# A nanobody against an archaeal nucleotidyltransferase domain-containing protein

Target sequence: MRDLEDLAEALRGVLSGEEKVLAAYLFGSKARGESSPESDVDVAVLLSELPENLLDFYLSLAGRLVEAAGNVDLVIANLAPPALNFQVISRGRLVYCRDERARIAFEARVLDEFMDLSRALRRYDECMLEEILSR

Starting nanobody sequence: EVQLVESGGGVVQPGGSLRLSCVASRITFSNYVMAWYRQTPGNQRDWLATILNSGSANYADSVKGRFTVSRDNAKNTVYLQMNSLRPEDTALYYCRDLAYDYWGQGTLVTVSS

Co-folded model of the target and the binder:
Amino acid sequence: MRDLEDLAEALRGVLSGEEKVLAAYLFGSKARGESSPESDVDVAVLLSELPENLLDFYLSLAGRLVEAAGNVDLVIANLAPPALNFQVISRGRLVYCRDERARIAFEARVLDEFMDLSRALRRYDECMLEEILSR
Amino acid sequence: EVQLVESGGGVVQPGGSLRLSCVASRITFSNYVMAWYRQTPGNQRDWLATILNSGSANYADSVKGRFTVSRDNAKNTVYLQMNSLRPEDTALYYCRDLAYDYWGQGTLVTVSS
Repeated sequence: MRDLEDLAEALRGVLSGEEKVLAAYLFGSKARGESSPESDVDVAVLLSELPENLLDFYLSLAGRLVEAAGNVDLVIANLAPPALNFQVISRGRLVYCRDERARIAFEARVLDEFMDLSRALRRYDECMLEEILSR
Repeated sequence: EVQLVESGGGVVQPGGSLRLSCVASRITFSNYVMAWYRQTPGNQRDWLATILNSGSANYADSVKGRFTVSRDNAKNTVYLQMNSLRPEDTALYYCRDLAYDYWGQGTLVTVSS
């Protein structure tokens, strides 16, 4: 069992060699201190661009992260749903950042997308309630 | 670019010890993670140990207690101390840079009975 500082060092060590990785976050139960020894290490990475062979990139990086940090679940933030990315930036921990400007822009986009989703869901609920209440 | 050169392999009797070295060059970051693997003919490479820049290390169950990984960051060198060697430890041993995913050429360890 690794502590959070040791885990962050392992993740940074692997990720620093990947030029396409602009930033990375530890999230989920490990980031919140709610994990057991068997819990997965949830890692989200923000890429500068998607590689031509995404599967090969994913498997190579995930494998090295597992060997450095244990049970890792790797998420490509560029492809993740807004709700997941909101959880990543709001409840996660930044563990690696190569490009601070790109990271801040990403977080701003995630907030905008999440707020748009939240408005759409509220509007749907309001329409459904109005329909139920109207006679 | 990273170049890795392993050394220290050789022939040893069961129960003996060897110390392997891996010299890394042209490391562009101060923060690197190194690992040791071994491979027998016809098999995939087996992970043995990982060491962080800080010196913190993890081991595979098969070698825990017998093998110790260490590092000298001033020399860009990682070591694998192998004690209580057994014939099944006979293999080609590789170091790997997990940041850049680069492998050395390997060094042969033979434990003959």

The target is a nucleotidyltransferase domain-containing protein from a Candidatus Bathyarchaeota archaeon. The site is mostly helical, with one stretch running from target Asp6 to Gly17 and another from Ser60 to Ala69. Both mix charged side chains with small or nonpolar ones.

All structures and binding effects here are inferred by computation, not observed. Each step mutates the binder and compares the variant with the parent sequence, meaning the best design so far. Residues are numbered sequentially along each chain, not by an antibody scheme.

## CDR2 and the base of CDR3

Q: In step 1, how does Leu52→Ala affect the predicted thermodynamic favourability of binding?

A: It goes down sharply, and the parent stays. In CDR2, Leu52 rests against target Glu9 and Ala10, whereas the alanine variant cannot be placed reliably on the target. Leucine probably covers a nonpolar patch of helix that a methyl group is too short to reach.

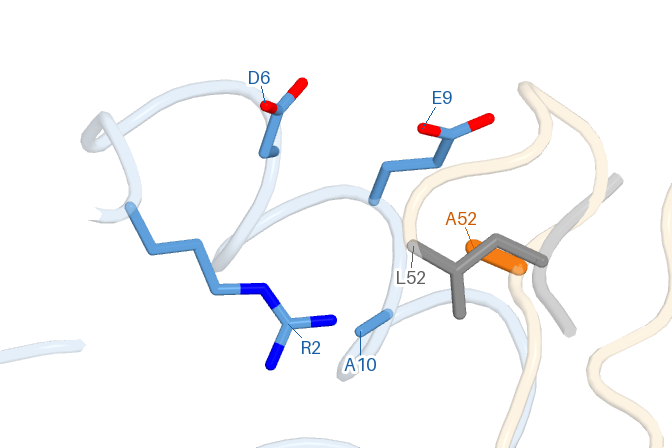
Leu52→Ala near target Asp6, Glu9 and Ala10, with the old side chain gray, the new one orange and target residues blue. Only one of the repeated predictions is pictured each time, with dashes for its possible hydrogen bonds; the description keeps to bonds found in a majority of the models.

Q: What happens to predicted affinity when step 2 introduces Arg96→Pro?

A: Affinity falls steeply, so arginine is kept. Arg96 in CDR3 forms a salt bridge with target Glu67 and lies against target Arg64 despite their like charges. No dependable binding geometry emerges with proline, which cannot make that bridge and may also distort the loop.

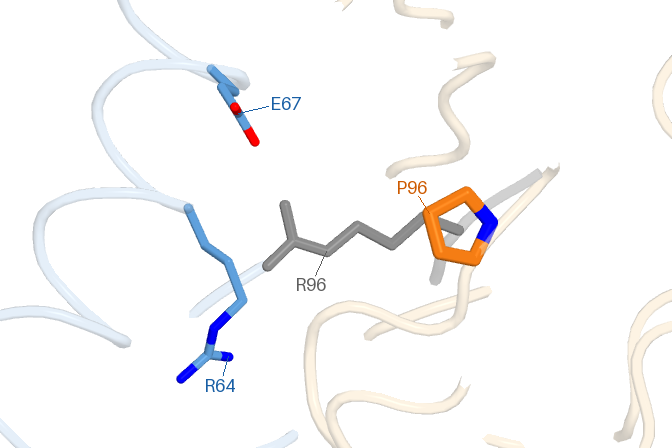
Arg96→Pro overlaid on the parent's pose, beside target Arg64 and Glu67.

Q: Is the Asn53→Lys variant of step 3 predicted to bind worse than the parent sequence?

A: No, it is better, and it becomes the new parent. Both residues hydrogen-bond to target Glu9 through their CDR2 backbone, so the contacts do not explain the gain. A positive charge may suit this acidic stretch, although no salt bridge appears.

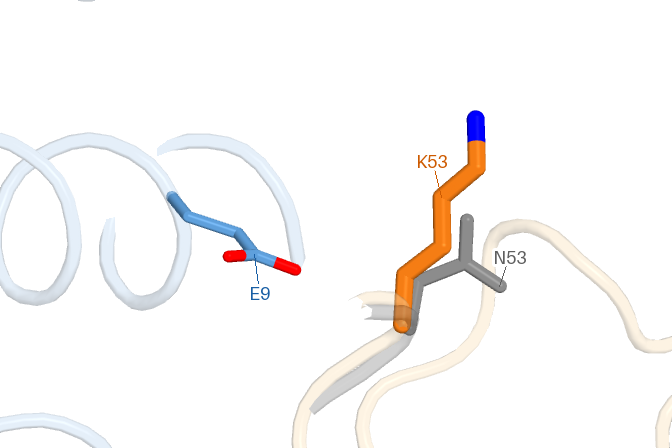
Asn53→Lys beside target Glu9.

Q: Does the Thr50→Lys variant of step 4 hold the target more tightly in the model?

A: Seemingly not; its grip loosens greatly, and threonine stays. Thr50 in CDR2 hydrogen-bonds to the backbone of target Glu67, while the lysine variant's position is uncertain. Binder framework residues Tyr37 and Trp47 also press against Glu67, so a long side chain may lack room here despite its complementary charge.

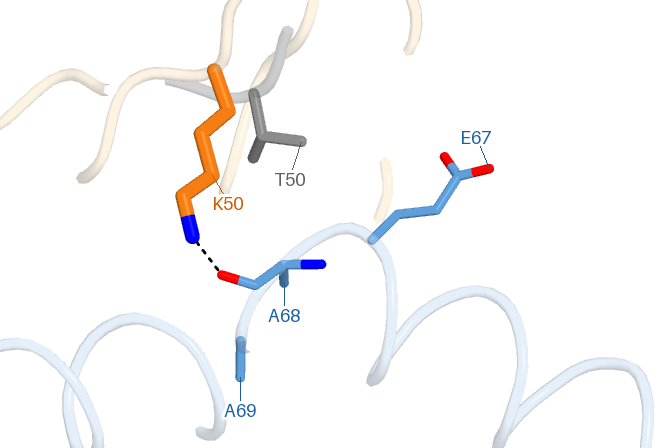
Thr50→Lys near target Glu67, Ala68 and Ala69.

## CDR2 and CDR3 across both helical stretches

Q: How does step 5, Leu52→Val with Leu98→Ile, compare with the parent in predicted affinity?

A: It falls far short, and neither mutation is kept. In this parent, Leu52 touches target Met1, Asp6, Glu9 and Ala10. Leu98 in CDR3 nestles against target Arg64, Glu67 and Ala68, and its backbone hydrogen-bonds to Arg64. The variant has no trustworthy placement. Both replacements branch closer to the backbone than leucine and may fit poorly, but this step cannot separate their effects.

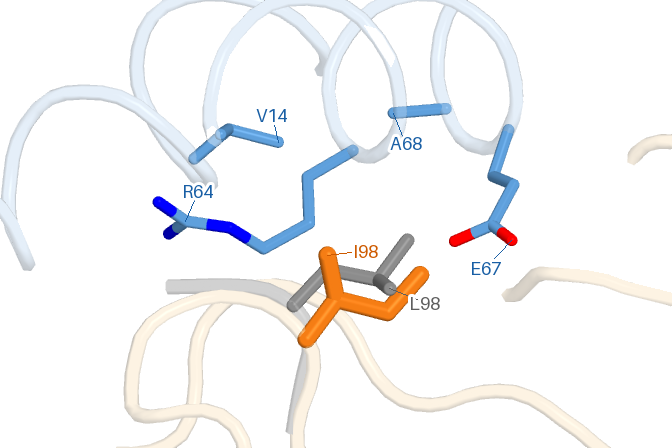
Leu98→Ile among target Val14, Arg64, Glu67 and Ala68.

Q: In step 6, do Ser56→Lys and Asp101→Tyr improve predicted binding?

A: No, the variant binds much worse, and the parent stands. In CDR2, Lys56 replaces serine's hydrogen bond to target Asp6 with a salt bridge. In CDR3, Asp101 leans on target Arg64, whereas Tyr101 touches target Ser60 and Arg64 and hydrogen-bonds to Glu18 and Arg64.

However, the binder shifts and loses the salt bridge between its Arg96 and target Glu67. The new contacts may come at the expense of the overall fit, though neither mutation can be singled out.

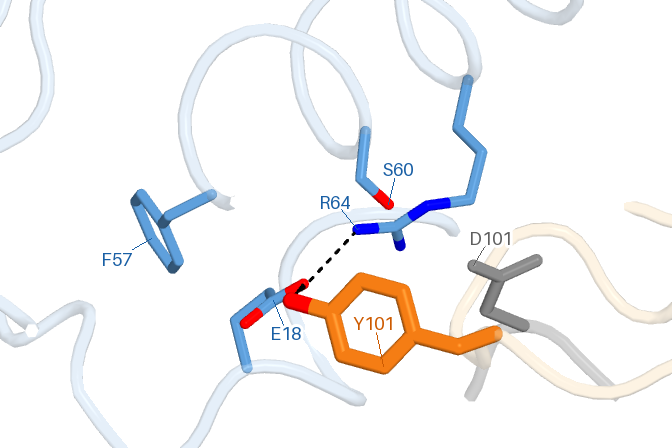
Asp101→Tyr near target Glu18, Ser60 and Arg64.

Q: In step 7, how does Leu98→Ile alone affect the computed favourability of binding?

A: It drops a long way, so leucine remains. Leucine's fit against target Arg64, Glu67 and Ala68 gives way to an unresolved binding mode. Since the two residues are isomers, shape appears to matter as well as hydrophobicity. This mutation could account for step 5 by itself, leaving the effect of Val52 unknown.

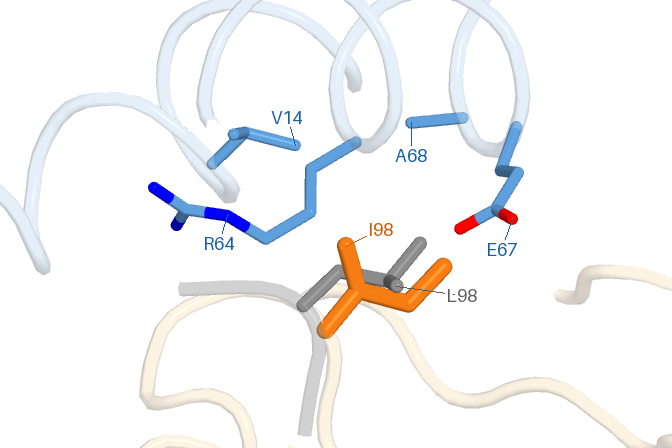
Leu98→Ile beside target Val14, Arg64, Glu67 and Ala68.

Q: What happens to modelled affinity with Lys53→Tyr and Tyr100→Gly in step 8?

A: Affinity falls heavily, and both are dropped. Tyr53 only grazes target Glu9, without the backbone hydrogen bond that Lys53 makes. In CDR3, Tyr100 covers target Gly17, while Gly100 merely brushes target Arg64. Binder Ala99 also loses touch with target Val14, as does binder Asp101 with target Arg64. Glycine may loosen the loop, but the loss could come from either mutation.

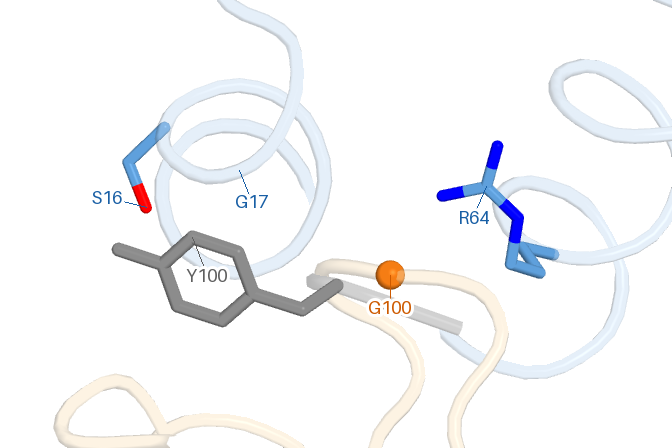
Tyr100→Gly near target Ser16, Gly17 and Arg64.

Q: Is the step 9 variant, Leu98→Val with Ala99→Phe, predicted to bind worse than the parent?

A: Yes, far worse, and the parent is retained. Next to Leu98, Ala99 sits against target Val14, and both CDR3 residues hydrogen-bond through their backbones to target Arg64. The model cannot settle where the variant sits. Valine shares isoleucine's early branching and phenylalanine may crowd the helix, so either could be responsible.

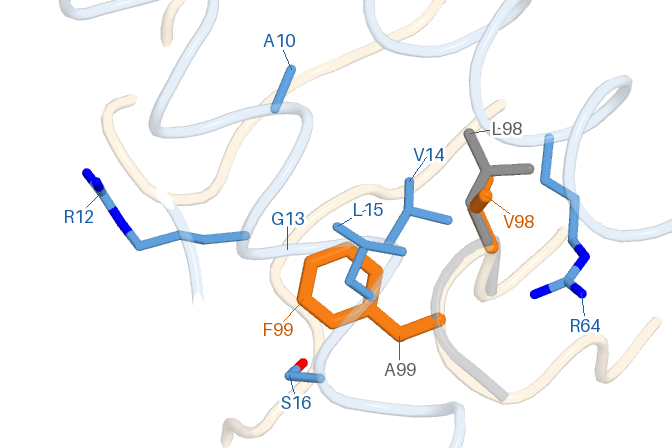
Leu98→Val and Ala99→Phe overlaid on the parent's pose, near target Gly13, Val14 and Arg64.

## CDR1 and the flanks of CDR2

Q: Does Thr50→Ser in step 10 tighten the predicted hold on the target?

A: Seemingly not; the grip stays similar, and the parent keeps threonine. Serine preserves the hydrogen bond to the backbone of target Glu67. Together with the lysine result, this suggests that a small hydroxyl-bearing side chain suits the position and that threonine's methyl group adds little.

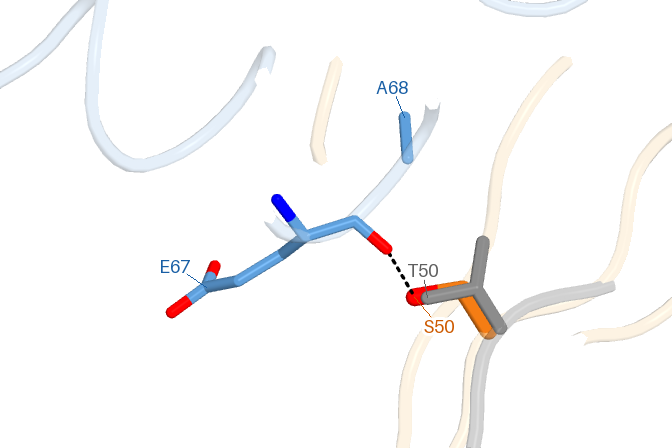
Thr50→Ser beside target Glu67 and Ala68.

Q: How does step 11, Asn31→Thr with Asn58→Arg, compare with the parent in computed affinity?

A: It outperforms the parent and replaces it, carrying both mutations forward along with Lys53. Position 31 in CDR1 makes no lasting target contact before or after. In CDR2, Asn58 hydrogen-bonds to target Arg2, whereas Arg58 hydrogen-bonds to the backbone of target Val66 and Glu67 and lies against Ala69. Binder Val33 also gains contact with target Val14.

Arginine is well suited to reaching backbone carbonyls near a helix end. Even so, the mutations arrive together, and neither can claim the gain alone.

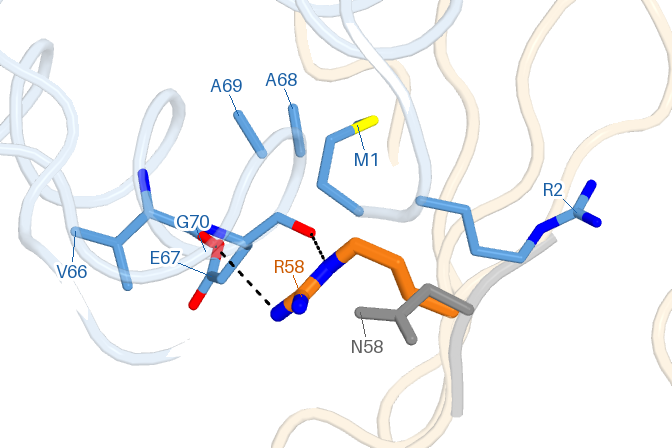
Asn58→Arg near target Arg2, Val66, Glu67 and Ala69.

Q: In step 12, do Tyr32→Gln and Leu52→Pro make predicted binding better?

A: No, it becomes much worse, and neither is adopted. Tyr32 in CDR1 lies over target Gly13 and Ser16, but glutamine only skims Gly13. Leu52 spans target Asp6, Glu9 and Ala10, while proline scarcely reaches Glu9.

Binder Val33 also parts from target Val14, and the hydrogen bonds from binder Lys53 and Ser56 to target Glu9 and Asp6, respectively, disappear. Both loops seem to lose their seating on this helix, although each mutation's share is unknown.

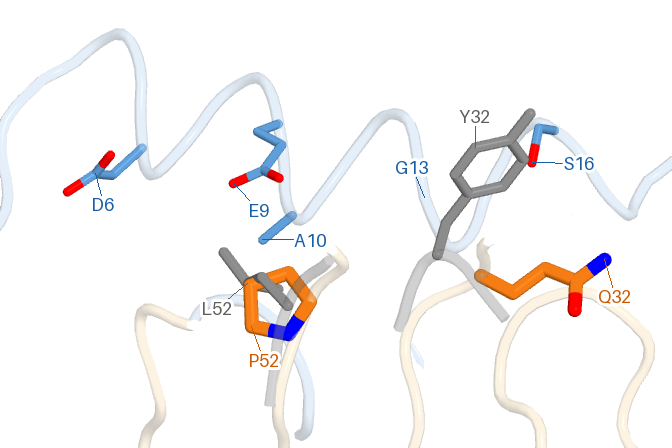
Tyr32→Gln and Leu52→Pro along target Asp6, Glu9, Ala10, Gly13 and Ser16.

## The loops facing the target's charged residues

Q: In step 13, how does Leu98→Glu affect the predicted favourability of binding?

A: It goes down greatly, and leucine is kept. The variant yields no reliable arrangement to replace leucine's contacts with target Arg64, Glu67 and Ala68. Glutamate might seem a partner for Arg64, but it would probably bury a negative charge beside Glu67 and give up leucine's nonpolar fit.

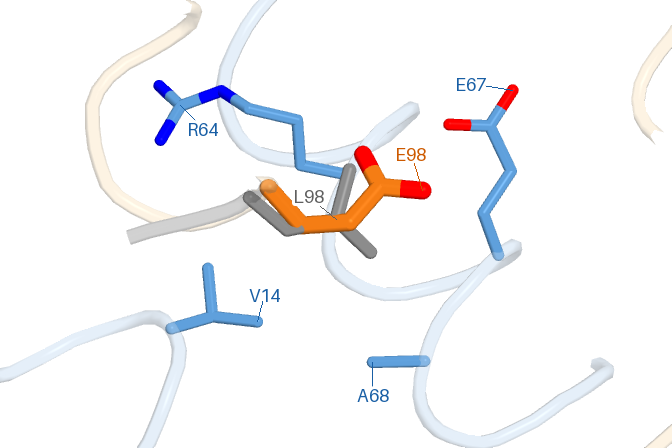
Leu98→Glu overlaid on the parent's pose, near target Arg64, Glu67 and Ala68.

Q: What happens to predicted affinity when step 14 introduces Ser54→Arg and Leu98→Arg?

A: Affinity falls sharply, leaving the parent unchanged. Ser54 in CDR2 hydrogen-bonds to target Glu9 through both backbone and side chain, and Leu98 fits against target Arg64, Glu67 and Ala68. With the arginines, the binder's placement is unclear. Arg98 would put a bulky, like-charged group beside target Arg64, but its effect cannot be separated from that of Arg54.

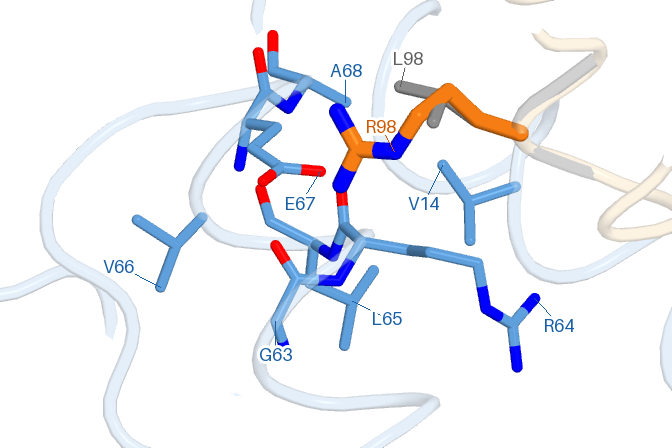
Leu98→Arg overlaid on the parent's pose, near target Arg64, Glu67 and Ala68.

Q: Is the Ser56→Glu variant of step 15 a worse binder than the parent in the model?

A: Yes, much worse, so serine stays. Ser56 hydrogen-bonds to target Asp6, while the glutamate variant has no convincing bound position. Repulsion from Asp6 is a likely cause. Size may matter too, since the lysine variant of step 6 also fares badly, albeit with a second mutation.

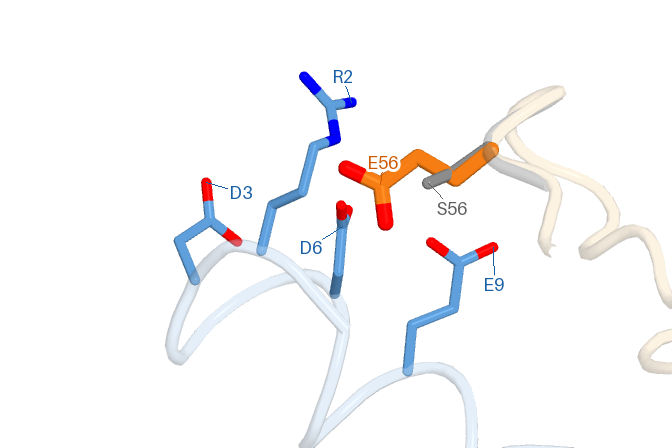
Ser56→Glu overlaid on the parent's pose, near target Asp3, Asp6 and Glu9.

Q: Does the Arg58→Ser variant of step 16 have a tighter predicted grip?

A: Seemingly not; its grip stays similar, and the parent keeps arginine. Serine gives up the contacts with target Val66, Glu67 and Ala69 and hydrogen-bonds to target Arg2, as asparagine does. Binder Leu52 also loses contact with target Asp6. Arginine's contacts thus appear replaceable, a further reason not to credit them with the gain in step 11.

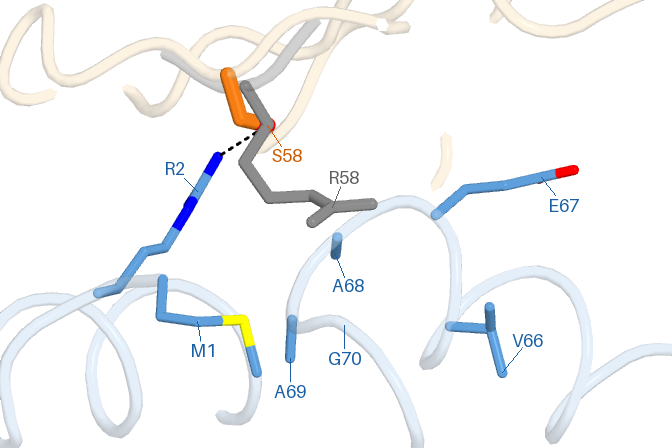
Arg58→Ser near target Arg2, Val66, Glu67 and Ala69.

## The whole interface

The best design overall comes from step 11 and carries Asn31→Thr, Asn53→Lys and Asn58→Arg. It is predicted to bind better than the starting nanobody, and its interface is modelled with confidence.

Final nanobody sequence: EVQLVESGGGVVQPGGSLRLSCVASRITFSTYVMAWYRQTPGNQRDWLATILKSGSARYADSVKGRFTVSRDNAKNTVYLQMNSLRPEDTALYYCRDLAYDYWGQGTLVTVSS

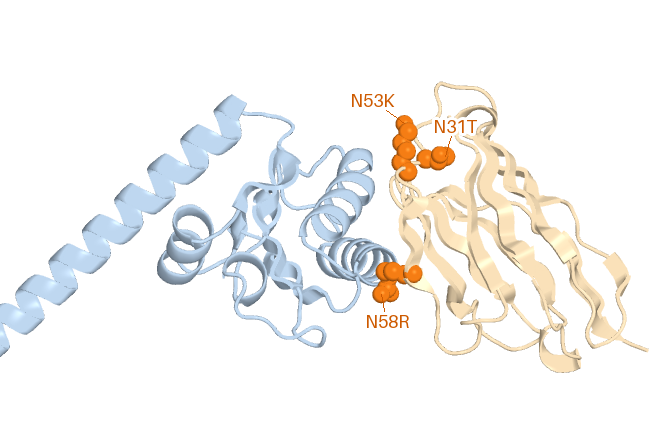
The final complex, with the target pale blue, the binder pale orange and side chains that differ from the start as orange spheres.

The predictions favour leucine at binder position 52, against target Asp6, Glu9 and Ala10, and at position 98, against target Arg64, Glu67 and Ala68. Around target Glu67, they favour keeping the salt bridge from binder Arg96 and a small hydroxyl-bearing residue, threonine or serine, at position 50. Facing the acidic stretch, lysine is preferred to asparagine at binder position 53, and serine suits position 56. Position 58 accommodates either arginine or serine.

Binder Tyr32, Ser54, Ala99, Tyr100 and Asp101 are reasonable to keep, though they are changed only in pairs with other mutations. The predictions argue against shortening Leu52, putting isoleucine or a charged residue at 98, and introducing proline at 96, lysine at 50 or glutamate at 56. Above all, they favour side chains that preserve the close fit to both helical stretches, even where a nearby target charge seems to invite a new salt bridge.